The target is phenazine biosynthesis protein phzB 2 from Lachnospiraceae, or possibly one domain of it.

Target sequence: MCEDKELREKNRGTIAEFFKRHAEARAELFDTDGCKELTFAANGGAPQRWEGKEEVLKNFTANKTFFPTWGWRDIVIDDTQDPNKFWAEAYGGGEQKVGDSKEPTKYENHYVFCFKMKDGLILEMREINNPLKLMMALGVELPKMPDAKEDTEQLLKR

Starting minibinder sequence: MGDDDDDDDRVERLIEAVIKLLKRMLKIAEDDMEDSDDDDDSDFYKYMIDELEEMLKEAKRSKKGGDDDDFFRLLIKLVNFFMGH

Computed backbone of the complex, before any changes:
Amino acid sequence: MCEDKELREKNRGTIAEFFKRHAEARAELFDTDGCKELTFAANGGAPQRWEGKEEVLKNFTANKTFFPTWGWRDIVIDDTQDPNKFWAEAYGGGEQKVGDSKEPTKYENHYVFCFKMKDGLILEMREINNPLKLMMALGVELPKMPDAKEDTEQLLKR
Amino acid sequence: MGDDDDDDDRVERLIEAVIKLLKRMLKIAEDDMEDSDDDDDSDFYKYMIDELEEMLKEAKRSKKGGDDDDFFRLLIKLVNFFMGH
């Protein structure tokens, strides 16, 4: 239907703006009741969620504060059979100085998003990335692990 | 001294690294709030600083006698605070 085509183009336009905007301007793309979810939060358990546009803005403000050069590249936005549902994929990156290095370090991650839309606004954004990439960028050394070579070989024999 | 003693020192150093990260983050956030002193008394900077101070207090409490679970809990909180973009 022509209406679906126009709605899809409107929704896709909003998602394209999400990758261009920061902080307050980015939060404006969200419905008042819109939410953000980290589906695979670093705790390995329940997803991390920010419920409502005001909570989402708090997260975006923290991002701007600690990653002021953040940008996106290689953005792909894919339609689904639902005109209000889209998948997106992108690399996100920026410099940060929170870690122990004297020089700014580059942090880059690979992101997958699922957007649910309402009337051209984001109602839910689910985000998936690799939390180990951030841990490494912060320079936090993981606890000492036993030499797992023998254990790995035994697991692979099963 | 034994192998267990080395592991205790290692975990203390790891938690100290988290403490140093939190202190740097607090400094950055406080400087940004002070520099934006254009009457934009943003609740978002205050919220962020309060969250970081709470994490810092928890990290300091865990430093002496902490174990790997204490370190991972602190690290997870820190990573989740930053992970979404």

Every structure and binding effect described here is predicted by computation, not measured.

What does p.Met48Leu do in the binder's second helix, where methionine rests against target Ala62, Thr65 and Phe66?

Result: The variant matches the starting design in silico and is not kept. Leucine retains only the Phe66 contact, which suggests that a shorter hydrophobic side chain is enough here.

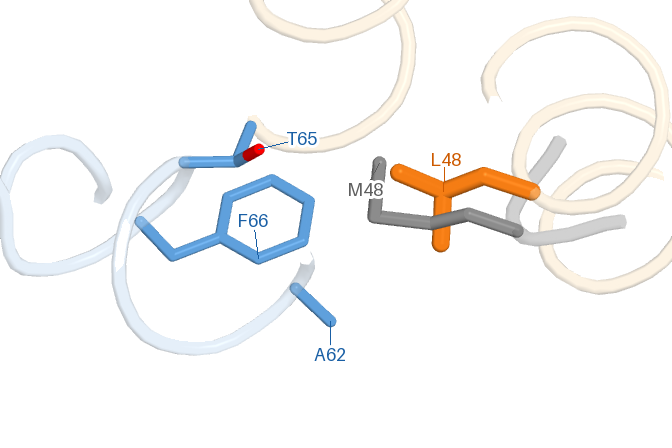
The p.Met48Leu edit, with the old side chain in gray, the new one in orange and target Ala62, Thr65 and Phe66 in blue. Throughout, dashed lines are the polar contacts of just the one model drawn; the text follows the consensus of the predictions, so the two can differ.

Binder Asp32, in the first helix, only grazes target Thr65. What follows from p.Asp32Thr?

Result: Predicted performance is about the same, so aspartate stays. Threonine sits more closely against Thr65, apparently to little effect.

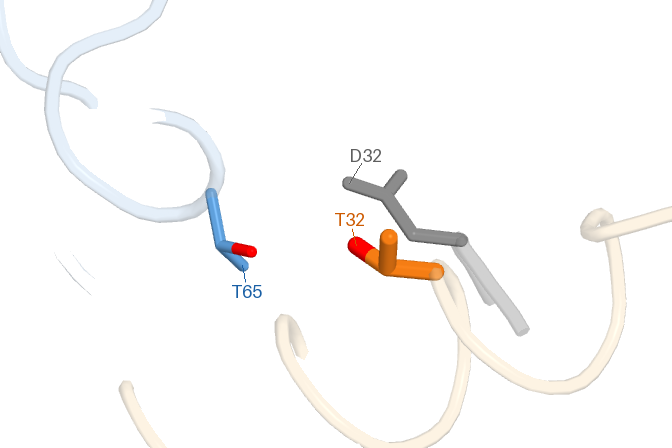
The p.Asp32Thr edit beside target Thr65.

How does p.Asn80Gln fare in the third helix, where asparagine hydrogen-bonds to the backbone of target Ala42?

Result: It ties with the starting design in silico and is set aside. The longer amide loses that bond and just brushes target Gln48 and Trp50, so the bond seems dispensable.

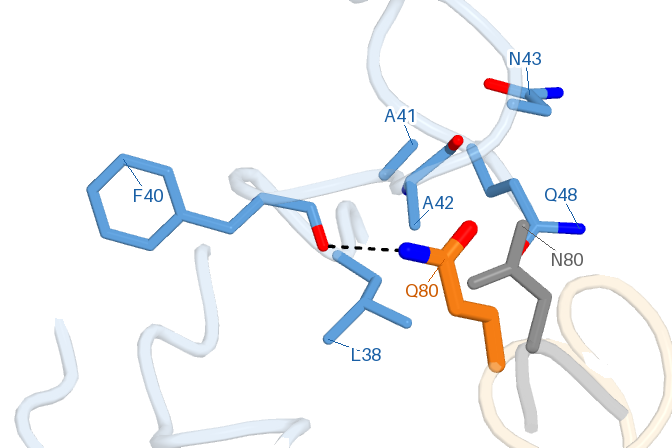
The p.Asn80Gln edit near target Ala42, Asn43 and Gln48.

What if p.Leu21Lys, p.Arg24Phe, p.Ala29Leu and p.Met48Phe come together? Binder Leu21 touches target Val98, while Arg24 bonds to the target backbone at Val98 and Gly99 and forms a salt bridge with Asp100. Binder Ala29 grazes target Thr65 and Phe66, which Met48 also contacts.

Result: The combination underperforms the starting design in silico and is dropped. On the target, Lys21 meets Leu138, Phe24 meets Gly99, Leu29 meets Phe66, and Phe48 shifts to Lys58 and Ala62. Losing arginine's polar bonds or placing a charge beside leucine may be costly, but no single edit can be blamed.

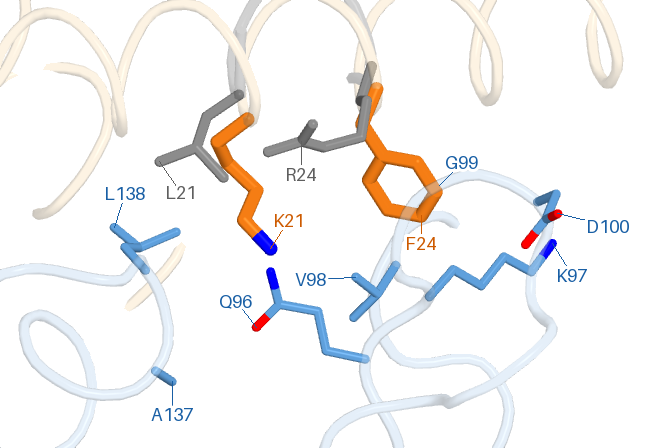
The p.Leu21Lys and p.Arg24Phe edits near target Val98, Gly99, Asp100 and Leu138.

Does p.Leu21Ile matter, given that this first-helix leucine leans on target Val98?

Result: The prediction hardly moves, and leucine remains. Isoleucine only skims target Val98, Leu138 and Val140, so a snug fit here appears unnecessary.

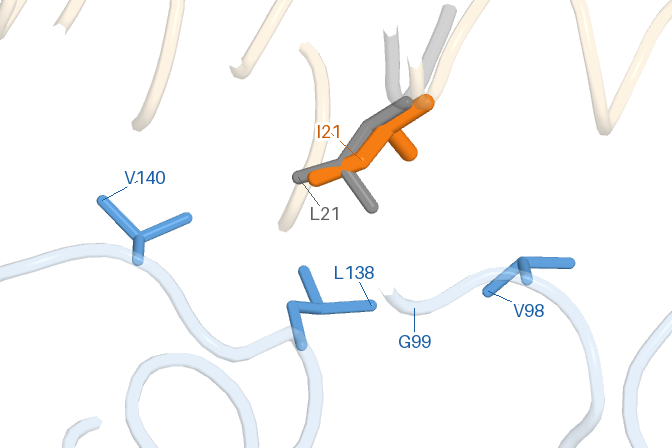
The p.Leu21Ile edit among target Val98, Gly99, Leu138 and Val140.

In the binder's first helix, Arg10 lies against target Pro143 and Lys144. What comes of p.Arg10Lys?

Result: This variant is level with the starting design in silico and is not adopted. Lysine keeps the charge but has no lasting target contact, implying that arginine's contacts contribute little.

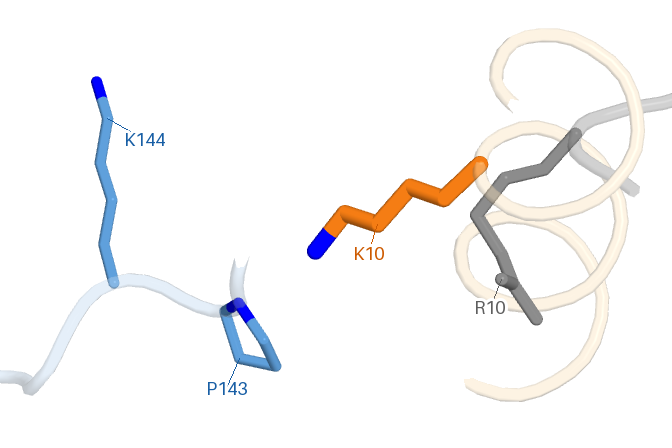
The p.Arg10Lys edit beside target Pro143 and Lys144.

What happens with p.His85Asp at the binder's C-terminus? Histidine nestles among target Asn63, Phe67, Trp70, Trp72 and Tyr111, and its backbone bonds to target Arg26 and Glu127.

Result: In silico, the variant underperforms the starting design, so histidine stays. The aspartate cannot be placed reliably, but a small, charged side chain is probably a poor substitute for a ring in this aromatic pocket.

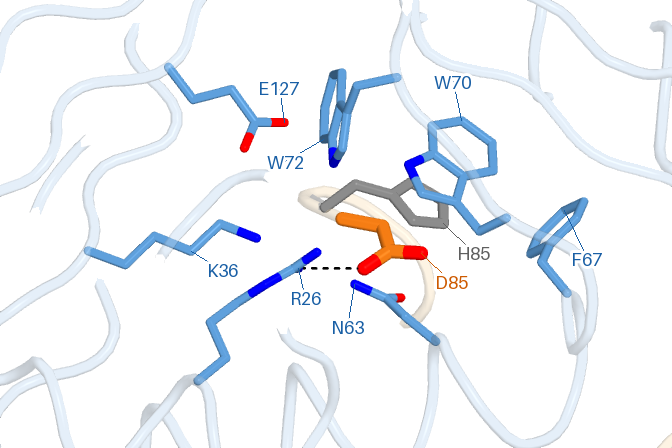
The p.His85Asp edit with target Arg26, Phe67, Trp70, Trp72 and Glu127.

Binder Phe44, in the second helix, covers target Leu57, Lys58 and Thr61. What is the effect of p.Phe44Ser?

Result: It outperforms the starting design in silico and becomes the best design so far. Serine touches only Thr61, while binder Tyr45 now reaches that residue too and binder Asp32 hydrogen-bonds to target Thr65. Removing the bulky ring may let the binder settle against this largely polar helix.

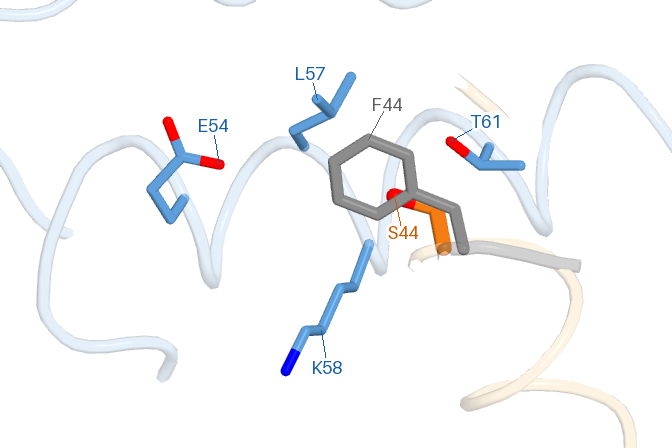
The p.Phe44Ser edit facing target Glu54, Leu57, Lys58 and Thr61.

With Ser44 in place, how does p.Met48Ser play out where methionine spans target Ala62, Thr65 and Phe66?

Result: The edit underperforms the best design so far in silico and is discarded. Serine scarcely reaches target Thr61 and Ala62. Since leucine is tolerated and still touches Phe66, hydrophobic contact with that ring is probably what counts.

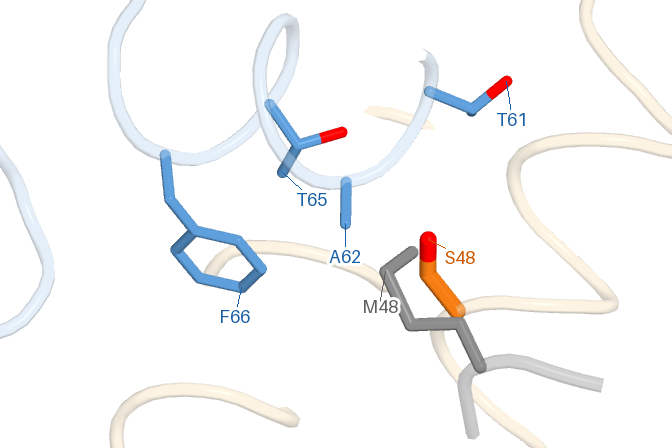
The p.Met48Ser edit opposite target Thr61, Ala62, Thr65 and Phe66.

What about p.Phe81Ile, which replaces a third-helix ring lying against target Ala62 and Phe66?

Result: Computed performance is on a par with the best design so far, which keeps phenylalanine. Isoleucine still contacts Phe66, and that may suffice.

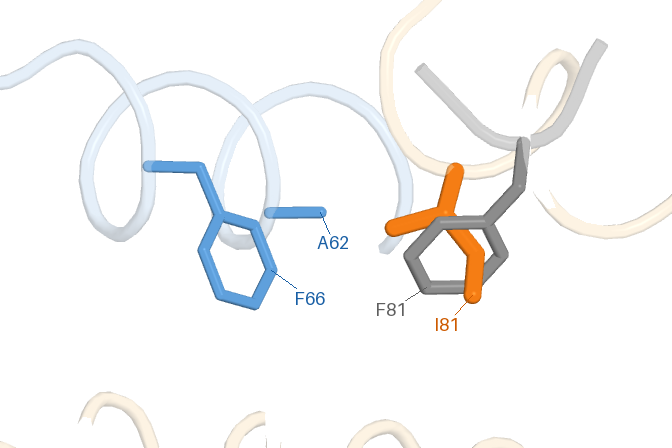
The p.Phe81Ile edit beside target Ala62 and Phe66.

How do p.Leu14Lys, p.Ser44Tyr, p.Met48Ser and p.Gly84Gln act jointly? Beforehand, Leu14 touches target Glu141, Ser44 touches target Thr61, Met48 covers the target's Phe66 patch, and the Gly84 backbone bonds to target Asn63.

Result: Together they underperform the best design so far in silico, and none is kept. Lys14 and Ser48 make only glancing contacts, Tyr44 covers target Leu57, Lys58 and Thr61, and Gln84 adds bonds to target Lys36 and Asn59. Ser48 and the return of a ring at position 44 are plausible causes, given the earlier variants, though their effects are not separated here.

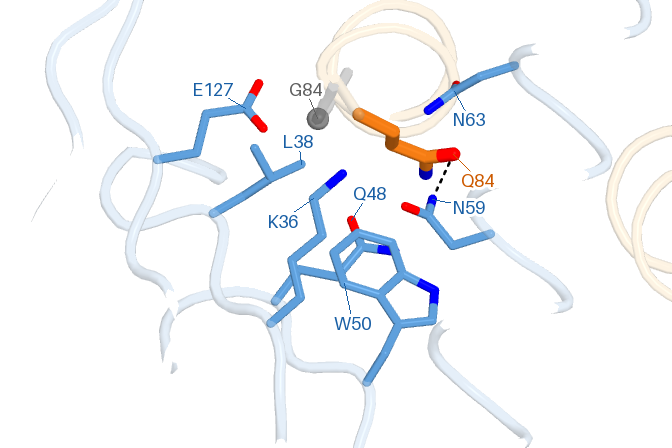
The p.Gly84Gln edit near target Lys36, Trp50, Asn59 and Asn63.

What do p.Leu14His, p.Asn80Tyr, p.Phe82Leu and p.Met83Glu do as a set? Binder Leu14 touches target Glu141, and Asn80 sits on target Ala41 and Ala42. Phe82 lies among target Phe66, Phe67, Val98, Leu134 and Leu138, while Met83, in the binder's tail, meets target Leu38, Pro131 and Leu134.

Result: This variant outperforms the best design so far by a wide margin in silico, and all four edits carry forward. His14 keeps the Glu141 contact, and Leu82 gives up only Leu138. Tyr80 spreads over target Leu38, Gln48 and Trp50, bonding to Ala42 and, through its backbone, Asn59. Glu83 hydrogen-bonds to target Tyr107 and Tyr111 and, through its backbone, Lys36, despite the like charge of target Glu127 nearby. Broader aromatic packing and new polar bonds may explain the gain, but no edit earns the credit alone.

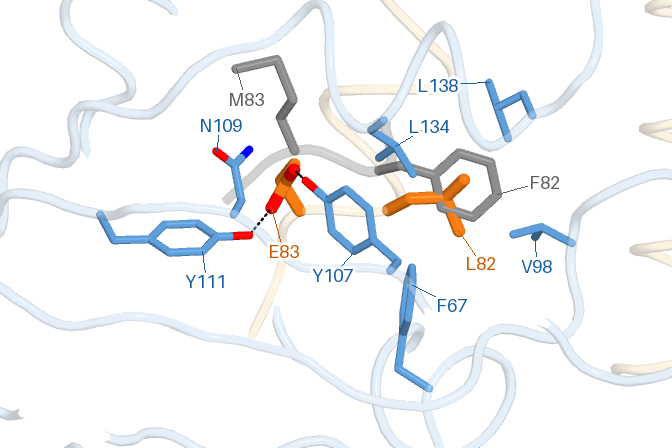
The p.Met83Glu and p.Phe82Leu edits among target Phe67, Tyr107, Tyr111 and Leu134.

Binder Glu83 now bonds to target Lys36, Tyr107 and Tyr111 and rests on Leu134. Where does p.Glu83Gly lead?

Result: Glycine underperforms the best design so far in silico, so glutamate is retained. Only a backbone bond to target Asn59 replaces those contacts. The site probably needs a side chain to fill it, and glycine may also loosen the tail.

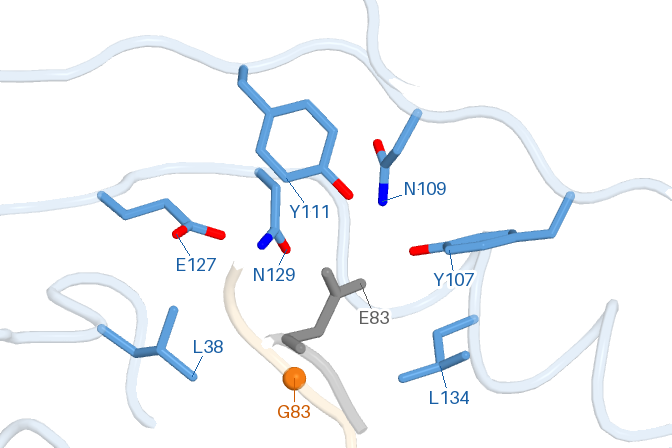
The p.Glu83Gly edit near target Tyr107, Tyr111, Glu127 and Leu134.

How does the binder respond to p.His85Pro, where histidine bonds to target Asn63 and lies against Phe67, Trp70, Trp72 and Tyr111?

Result: Against the best design so far, it underperforms in silico and is dropped. Proline preserves the backbone bond to target Arg26 and touches Asn63, Phe67 and Trp70, but loses the Asn63 bond and the contacts with Trp72 and Tyr111. As with aspartate, the pocket seems to prefer histidine's flat, polar ring.

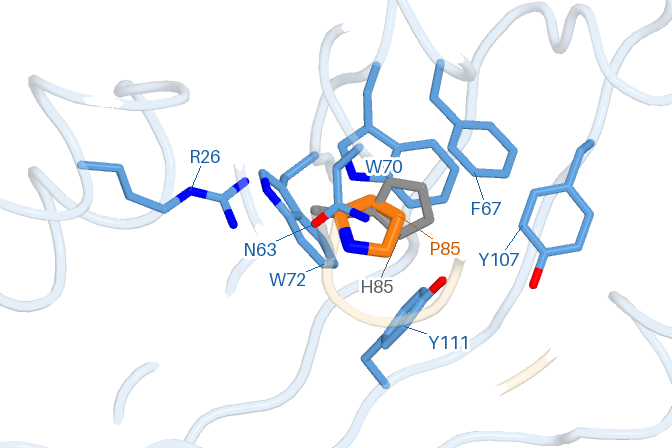
The p.His85Pro edit among target Asn63, Phe67, Trp70, Trp72 and Tyr111.

In the third helix, binder Leu75 contacts target Met135, Val140 and Pro143. What does p.Leu75Tyr change?

Result: The variant outperforms the best design so far in silico and takes its place. Tyrosine keeps those contacts, adds target Leu138 and Leu142, and hydrogen-bonds to the Met135 backbone. Its ring likely fills this hydrophobic patch more fully, with the hydroxyl as an anchor.

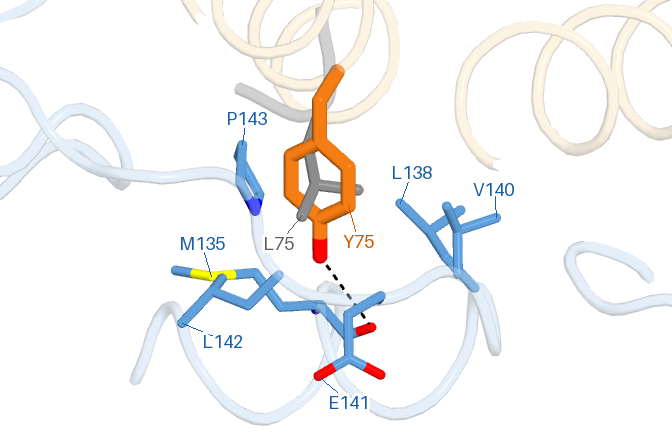
The p.Leu75Tyr edit against target Met135, Leu138, Val140, Leu142 and Pro143.

What follows from combining p.Asp41Gly, p.Phe71Val, p.Leu82Lys and p.Glu83Gln? Binder Asp41 forms a salt bridge with target Lys64, and Phe71 covers target Val140, Glu141 and Pro143. Leu82 sits among target Phe66, Phe67, Val98 and Leu134, while Glu83 now bonds to target Lys36 and Asn129.

Result: In silico the set underperforms the best design so far and is not kept. Gly41 loses the salt bridge, and Val71 retains only Pro143. Lys82 bonds to target Gln96 but leaves Val98 and Leu134, while Gln83 switches its bonds to target Gln48 and Asn59. A charge in a hydrophobic pocket could be costly, though any of these edits may contribute.

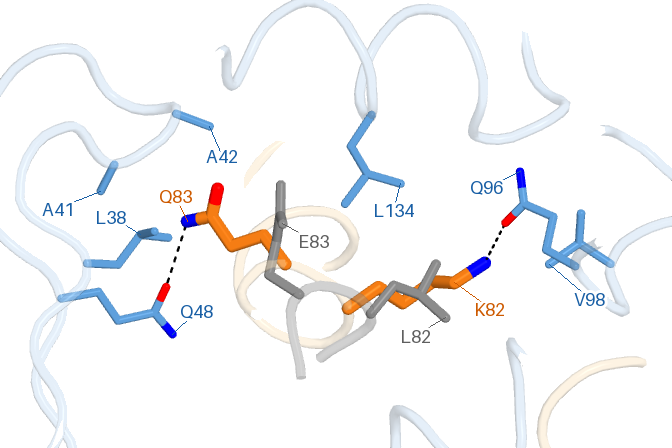
The p.Glu83Gln and p.Leu82Lys edits near target Leu38, Gln48, Gln96, Val98 and Leu134.

Binder Arg24, in the first helix, now rests against target Asp100. How does p.Arg24Lys compare?

Result: It draws level with the best design so far in silico, and arginine stays. Lysine bonds to the backbone of target Gly99 and Ser101, while binder Tyr75 loses its bond to target Met135, so the changes may cancel out.

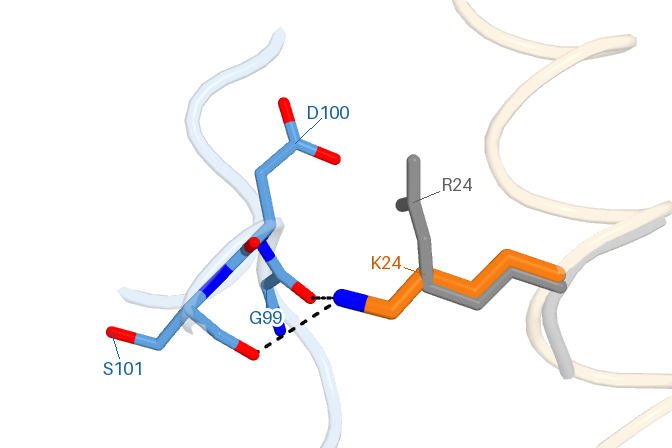
The p.Arg24Lys edit beside target Gly99, Asp100 and Ser101.

The best design overall carries p.Leu14His, p.Phe44Ser, p.Leu75Tyr, p.Asn80Tyr, p.Phe82Leu and p.Met83Glu. It far outperforms the starting design in silico, and its interface is predicted with confidence.

Final sequence: MGDDDDDDDRVERHIEAVIKLLKRMLKIAEDDMEDSDDDDDSDSYKYMIDELEEMLKEAKRSKKGGDDDDFFRLYIKLVYFLEGH

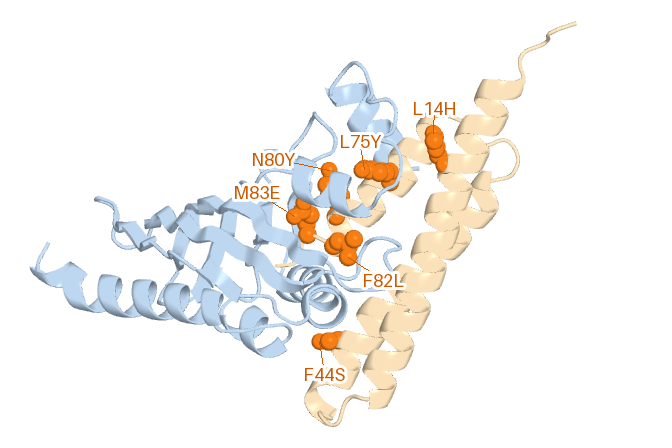
The whole final complex, with the target in pale blue, the binder in pale orange and side chains that differ from the start as orange spheres.

The predictions favor an interface carried by the binder's third helix and tail, with support from the second helix. They favor histidine at 85 in the target's aromatic pocket, tyrosine at 75 on the hydrophobic patch around target Met135, and a side chain at 83, such as glutamate, that can both pack and hydrogen-bond. Binder Tyr80 and Leu82 fit this arrangement, although their support comes only from a combined variant. In the second helix, the preference is for small, polar serine at 44 and a hydrophobic residue at 48 that reaches target Phe66.

Single edits tried at binder positions 10, 21, 24, 32 and 81 make little predicted difference. The predictions argue against serine at 48, glycine at 83, aspartate or proline at 85 and a bulky ring at 44, and less certainly against lysine at 21 or 82.